# Design review: a minibinder for an Xcc1710-like protein

Target sequence: MKFTLDTVSSVNVIRAYAPGRINVNDRLLHTSFVISAATLIENWTPRRAEDISLESLEVALALEPEILVIGTGAQLQFLDARLSAAIQGRGIGLEVLDTAAACRTYTVLISENRKVAAALLMI

Starting binder sequence: SKEERKEEYFEMLREIAEHSEGGYIPDQNFMKVLKEIVRENFIEDPDEDESEEERARRIRAFLDDMLDAYFEFDPNNIEKFIRRLREVYDKYIN

Folding the sequences together gives this model.
């Protein structure tokens, strides 16, 4: 089996993860953000999972993803059931994971050319 | 043989790591090798005692462990990276 090495694309990809810092392409991020293949939004305001709301998610929902991945920080936290239902009611696949797992899920879905957005808490 | 195939995967993974740019492995190249490993070892050679759900969970765990290593890649220590990937491979395949 032989592969040709591909050049780096213009897609936003997660290159490294550690608690409190995530590398996206050639940028090191220390605060919560929203990411999709084409868009990186660095000033995402929620600091904790309980701060996540439809209002705070509007920047991610505006990207019209097929799948929304939410990273709840260092540990998995659950969203309010009404918030989850509202997102799923729009026909959006919802994955709620701790941020490390969300980074891995985003990476897999991007590699599959899925229309994914991730909203990631940096805690 | 399965051992020859395994060494082919790791030859490719080493090549990808040695040609990393800016200290990072292109995710497309890494994921391409992982998808081939999954296809050949989980999809085309399924464990007959495993349900489809159990197989999906095992694939997910394999990918999780591989991506943990990828996210922690140190371009100054490629041997550590390759050793870690071999440990993951051996945990899930065989």
């Amino acid at each position: 089996m032989k592969f040709t090495l591909d050049t780096v694309s213009s897609v936003n990809v997660i290159r490294a993860y550690a608690p409190g810092r995530i590398n996206v392409n050639d940028r090191l991020l220390h605060t919560s953000f929203v990411i999709s293949a084409a868009t990186l939004i660095e000033n995402w305001t929620p600091r904790r999972a309980e701060d996540i709301s439809l209002e705070s998610l509007e920047v991610a929902l505006a990207l019209e993803p097929e799948i929304l991945v939410i990273g709840t920080g260092a540990q998995l936290q659950f969203l309010d059931a009404r918030l989850s239902a509202a997102i799923q009611g729009r026909g959006i696949g919802l994955e709620v994971l701790d941020t490390a797992a969300a980074c891995r899920t985003y990476t897999v879905l991007i590699s599959e050319n899925r229309k994914v957005a991730a909203a990631l808490l940096m805690i | 043989s399965k051992e020859e195939r395994k060494e082919e995967y790791f030859e490719m993974l080493r090549e990808i790591a040695e040609h990393s740019e800016g200290g990072y492995i292109p995710d497309q190249n890494f994921m391409k090798v992982l998808k081939e490993i999954v296809r050949e070892n989980f999809i085309e050679d399924p464990d007959e005692d495993e349900s489809e759900e159990e197989r999906a969970r095992r694939i997910r765990a394999f990918l999780d462990d591989m991506l943990d290593a990828y996210f922690e890649f140190d371009p100054n220590n490629i041997e550590k990276f390759i050793r870690r990937l071999r440990e993951v491979y051996d945990k899930y395949i065989n």

The target is an Xcc1710-like domain-containing protein from Gammaproteobacteria. The site spans its N-terminal loop, the strand around R15 and A16, and the helix running from C103 to E112. The 94-residue binder faces it with three helices and a loop. Every structure and binding verdict here comes from computation, not experiment.

All replacements are in the binder, and each design modifies the current lead, initially the starting sequence.

## 1. Positions 24 and 67

For Y24→S with L67→K, we'd expect far weaker binding than the current lead's. Y24 packs on target R15 and hydrogen-bonds to N23, while L67 lies against target R104. Serine has little reach and lysine may repel arginine, but the variant has no reliable pose to confirm either explanation.

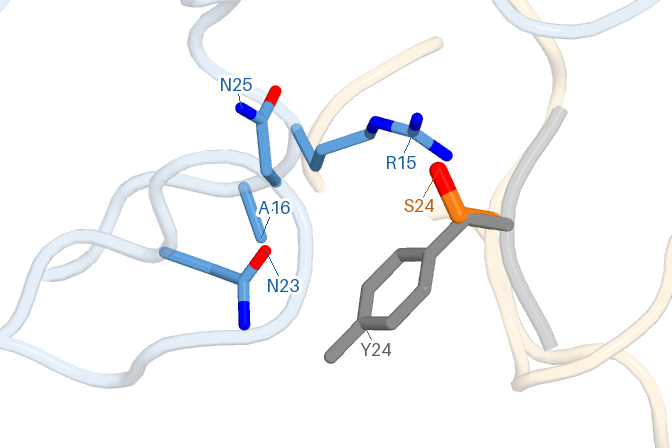
Y24→S near target R15 and N23, with the old side chain gray, the new one orange and target residues blue. Only one of the repeated predictions is pictured each time, with dashes for its possible hydrogen bonds; the text counts only contacts that most of the models share.

## 2. Positions 35, 40, 67 and 70

Per the model, binding after K35→N, E40→D, L67→G and Y70→E falls sharply. The complex cannot be placed with confidence. E40 and Y70 only graze the target, so likelier causes are shortening K35, which hydrogen-bonds to target S111, and putting flexible glycine in helix 3.

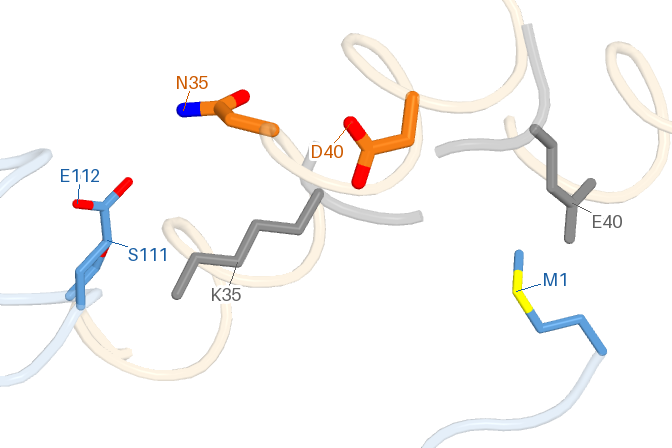
K35→N and E40→D with target M1, S111 and E112.

## 3. Positions 9, 35, 64 and 70

The Y9→M, K35→Q, D64→Q, Y70→Q variant is assessed next, and its predicted binding is much weaker. No dependable pose emerges. In the lead, Y9 rests on target M1, K35 reaches S111 and D64 forms a salt bridge with R104, which neutral glutamine cannot reproduce.

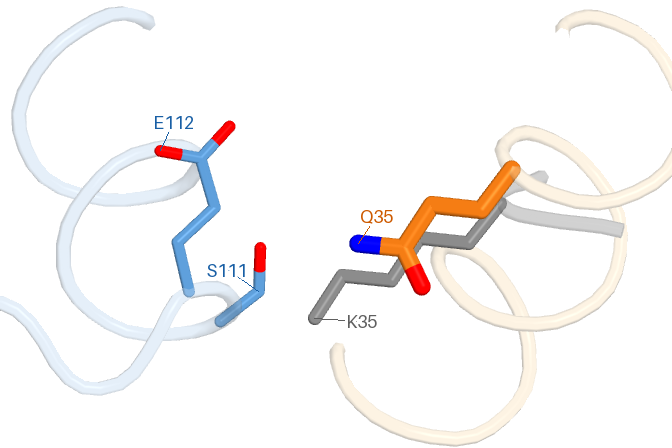
K35→Q beside target S111 and E112.

## 4. Positions 26, 31, 36 and 67

P26→S, M31→Q, E36→R and L67→P leave the modelled hold far looser. The binder's placement becomes uncertain. Proline may distort helix 3, and glutamine puts a polar group where M31 covers target T107, V108 and S111. The charge reversal at E36 falls beside target M1 and F3.

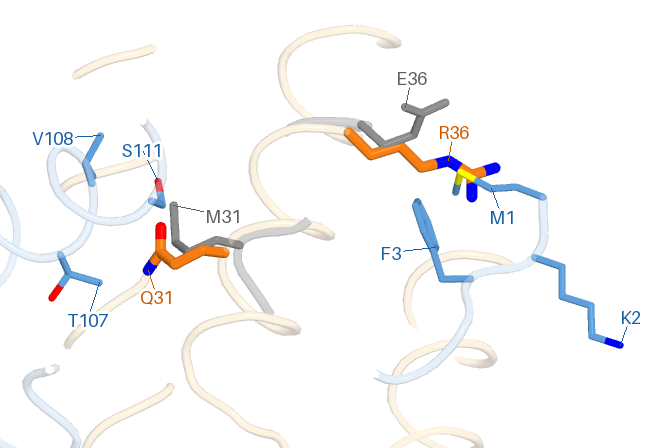
M31→Q and E36→R with target M1, F3, V108 and S111.

## 5. Positions 27 and 31

With D27→P and M31→F, expected binding is far weaker. P27 keeps target V13 and adds T107, which F31 no longer reaches. The binder's K35 loses its hydrogen bonds to target S111, and R5 leaves target M1. A rigid ring may fit against the target helix less well than pliable methionine.

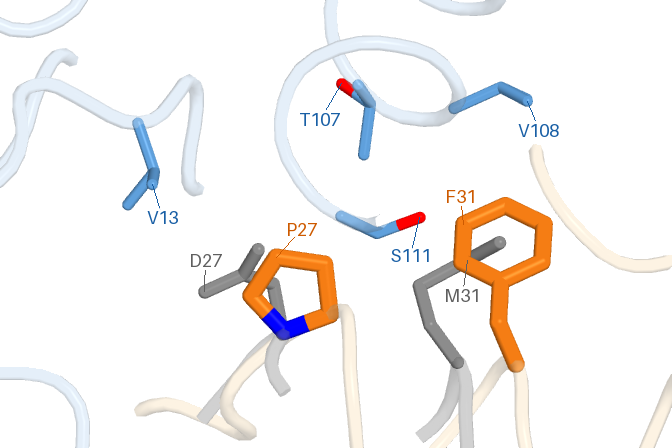
M31→F and D27→P near target V13, T107, V108 and S111.

## 6. Positions 12 and 64

M12→Y and D64→Q move predicted binding downward. Y12 trades target M1 for T4 and L5, keeping F3 and hydrogen-bonding to the T4 backbone. Q64 gives up the salt bridge to target R104 and bonds to T105, which the binder's R60 releases. The new hydrogen bonds apparently fail to repay the losses.

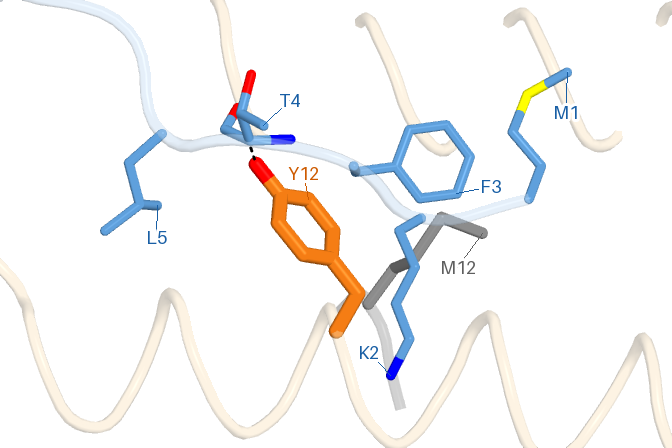
M12→Y along target M1 to L5.

## 7. Positions 15, 26, 35 and 71

Combining E15→M, P26→K, K35→R and F71→R gives much weaker computed binding. The model finds no convincing arrangement. In the lead, F71 nestles among target I14, A16, Y17, C103 and R104. Arginine would bring charge into this largely nonpolar pocket, though the other replacements may also contribute.

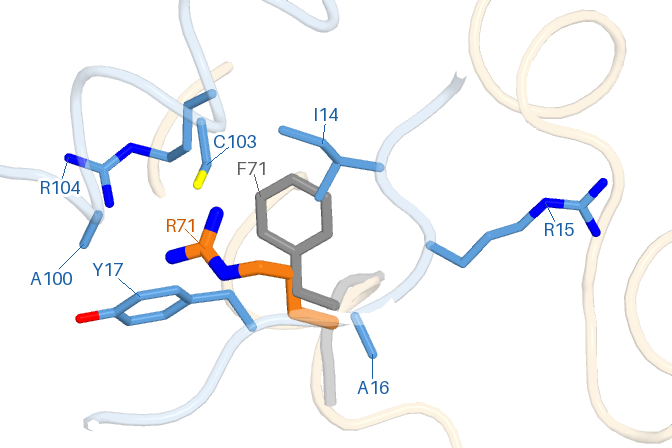
F71→R among target I14, A16, Y17, C103 and R104.

## 8. Positions 8, 24, 64 and 71

E8→I, Y24→R, D64→E and F71→Y greatly loosen the predicted hold. The pose is unresolved. Isoleucine cannot make E8's hydrogen bond to the target M1 backbone, R24 would face the like charge of target R15, and Y71 would need room for a hydroxyl in the pocket.

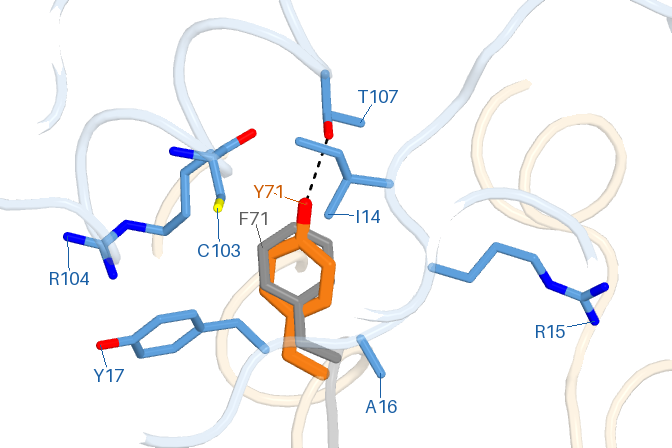
F71→Y near target I14, Y17, C103 and R104.

## 9. Positions 8, 12, 29 and 32

For E8→S, M12→L, N29→L and K32→H, we'd expect weaker binding. The binder shifts, and none of the new residues keeps steady contact. Packing on target M1, F3 and L5 recedes, and N29's hydrogen bond and K32's salt bridge to target D6 vanish. Together these residues seem to secure the target's N-terminal loop.

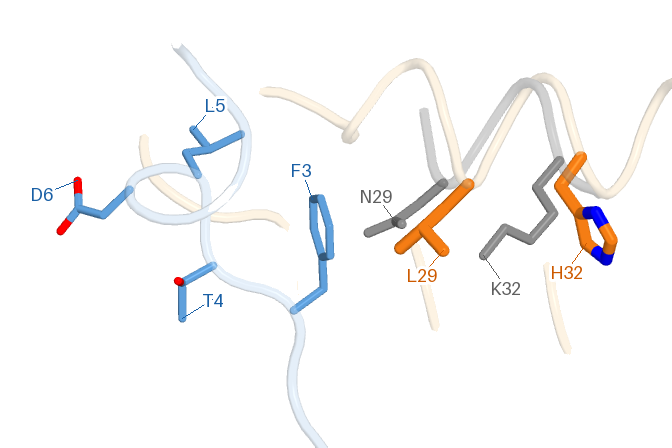
N29→L and K32→H beside target F3, L5 and D6.

## 10. Positions 24 and 68

Per the model, binding after Y24→F and D68→K moves upward. F24 loses the hydrogen bond to target N23 but still packs there and on R15, adding A16. K68 swaps a salt bridge with target R104 for packing beside that like charge.

The binder's L63 gains target V108 and F71 gains R15, while N29's packing on D6 and K35's bond to the S111 side chain lapse. Better packing may outweigh the polar losses. Both replacements enter the lead, their separate effects unknown.

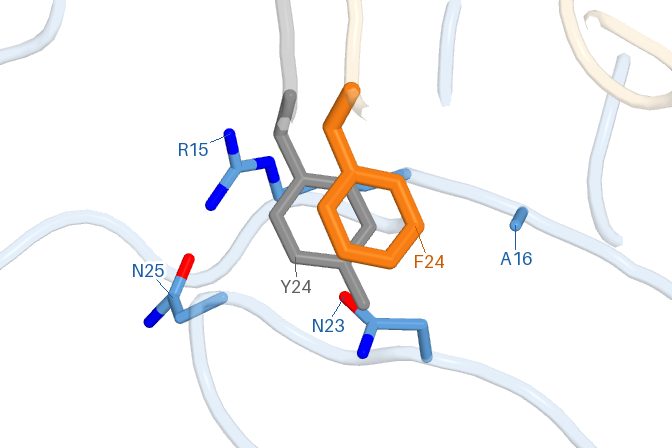
Y24→F against target R15, A16 and N23.

## 11. Positions 15, 35, 64 and 71

The variant carrying E15→G, K35→Q, D64→N and F71→Q is predicted to bind far more weakly than the current lead. It has no trustworthy pose. E15 makes no lasting contact in this lead, but the others alter the S111 contact, the R104 salt bridge and the pocket ring all at once.

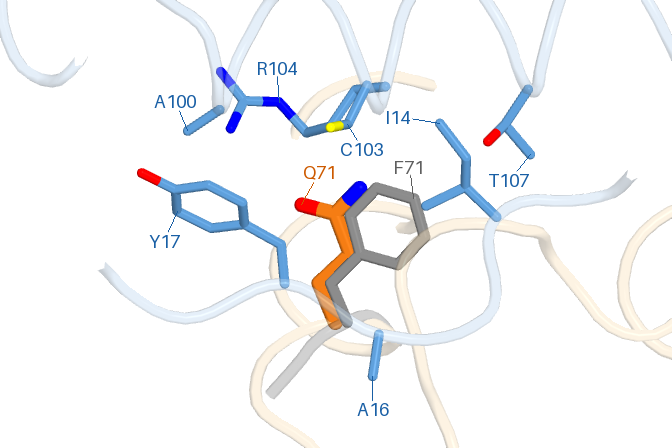
F71→Q near target A16, Y17, C103 and R104.

## 12. Positions 15, 21, 28 and 35

E15→K, E21→P, Q28→S and K35→Y leave the modelled hold looser. The first three positions contribute little contact before and none steadily after. Y35 merely brushes target V108, S111 and E112, so losing lysine's hydrogen bond to the S111 backbone is a plausible cause.

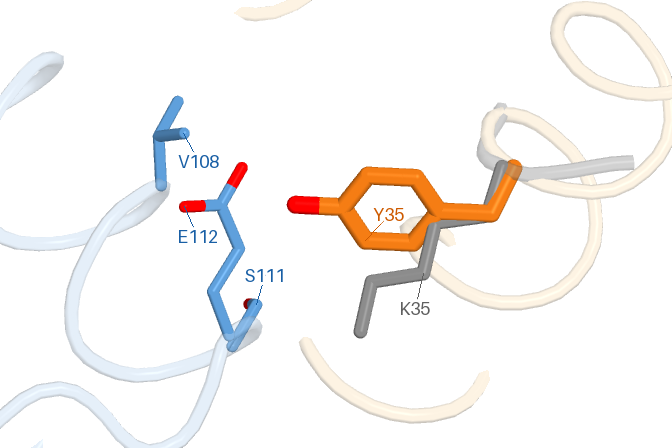
K35→Y beside target V108, S111 and E112.

## 13. Positions 27, 28, 49 and 80

With D27→V, Q28→E, D49→G and K80→E, we'd expect stronger binding. V27 keeps target V13, now with a matching hydrophobic side chain, and E28 packs on target V8, which Q28 only skimmed. The binder's Y70 gains target R15 as F24 leaves A16. Positions 49 and 80 make no steady contact, suggesting the gain comes from helix 2, though nothing isolates it. All four carry forward.

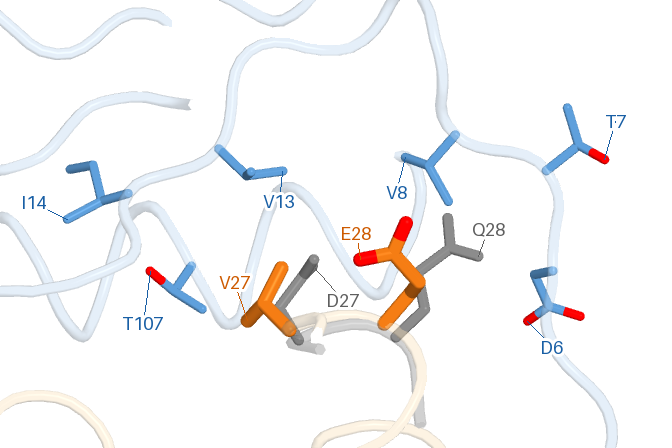
Q28→E and D27→V near target V8 and V13.

## 14. Positions 24, 31, 64 and 70

F24→Y, M31→W, D64→E and Y70→F send predicted binding steeply downward. The pose shifts: Y24 trades target R15 and N23 for A16, and F70 scarcely reaches R15. E64 bonds to target T105 instead of pairing with R104. W31 adds target V108, but its bulk may be what displaces the binder's K35 from S111.

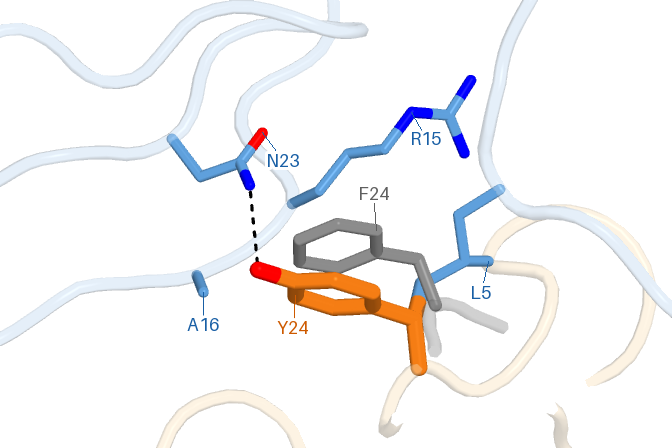
F24→Y near target R15, A16 and N23.

## 15. Positions 16, 36, 67 and 71

For the I16→T, E36→V, L67→F, F71→I variant, computed binding is far weaker. No clear binding mode remains. In the lead, I16 packs on target F3 and L67 on R104 and T107. Positions 67 and 71 stay hydrophobic, hinting that shape matters as well as greasiness.

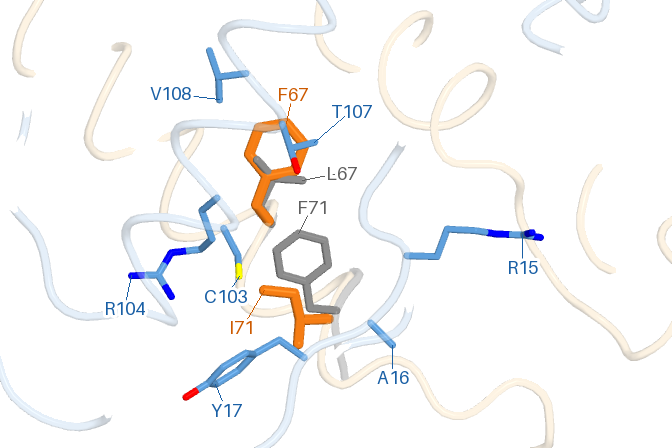
F71→I and L67→F near target Y17, R104 and T107.

## 16. Positions 24, 29, 35 and 71

F24→L, N29→Y, K35→S and F71→W make the expected hold much looser. Docking is again uncertain. Leucine removes the ring against target R15, tyrosine adds bulk by target F3, serine probably falls short of S111, and tryptophan may overfill the pocket.

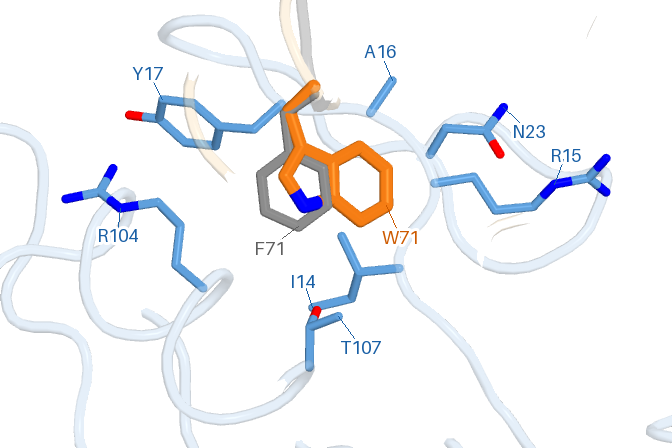
F71→W among target I14, A16, Y17 and R104.

## 17. Positions 7 and 64

Per the model, binding after E7→R and D64→L declines. Position 7 makes no steady contact either way. L64 still packs on target R104 but cannot form the salt bridge, the likeliest cost, and the binder's K68 no longer presents its charge close to that arginine.

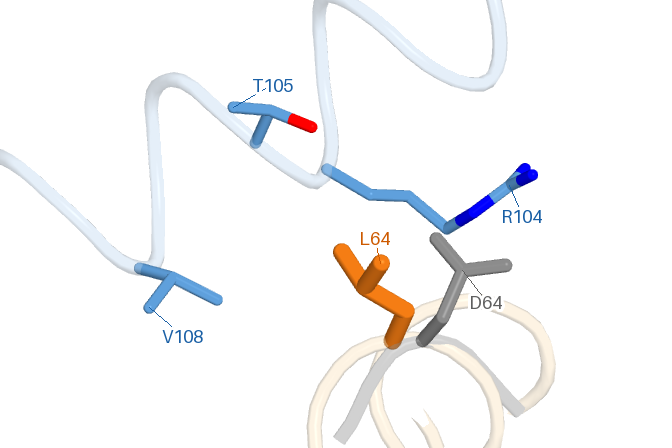
D64→L beside target R104, T105 and V108.

## What the target wants

The best design is design 13, carrying Y24→F, D27→V, Q28→E, D49→G, D68→K and K80→E. It has a confidently modelled interface and far stronger predicted binding than the start.

Final binder sequence: SKEERKEEYFEMLREIAEHSEGGFIPVENFMKVLKEIVRENFIEDPDEGESEEERARRIRAFLDDMLKAYFEFDPNNIEEFIRRLREVYDKYIN

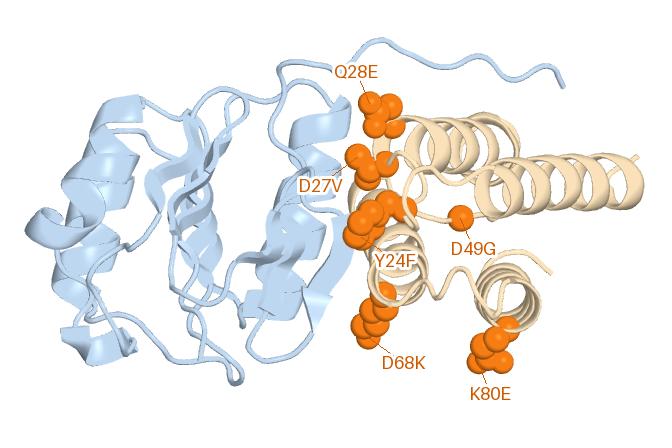
The final complex, with the target pale blue, the binder pale orange and side chains that differ from the start as orange spheres.

The predictions favor keeping F71 in the pocket around target I14 to Y17, C103 and R104, with L67 packed alongside and the short acidic D64 paired with R104. On the same helix, the binder's L63 meets target V108, R60 pairs with E95, and K68 is tolerated beside R104.

Elsewhere they favor a phenylalanine at 24 against target R15 and N23, a small hydrophobe at 27 against V13, and glutamate at 28 on V8. Flexible M31 and long K35 suit target S111. The binder's M12, I16 and N29 cover target M1 and F3, while K32 supplies a positive charge for D6.

The models argue against bulky rings at 31, helix breakers at 67, and any of the tested substitutes for K35, D64 or F71, even conservative ones. Since replacements always come in groups, these preferences are inferences from recurring patterns.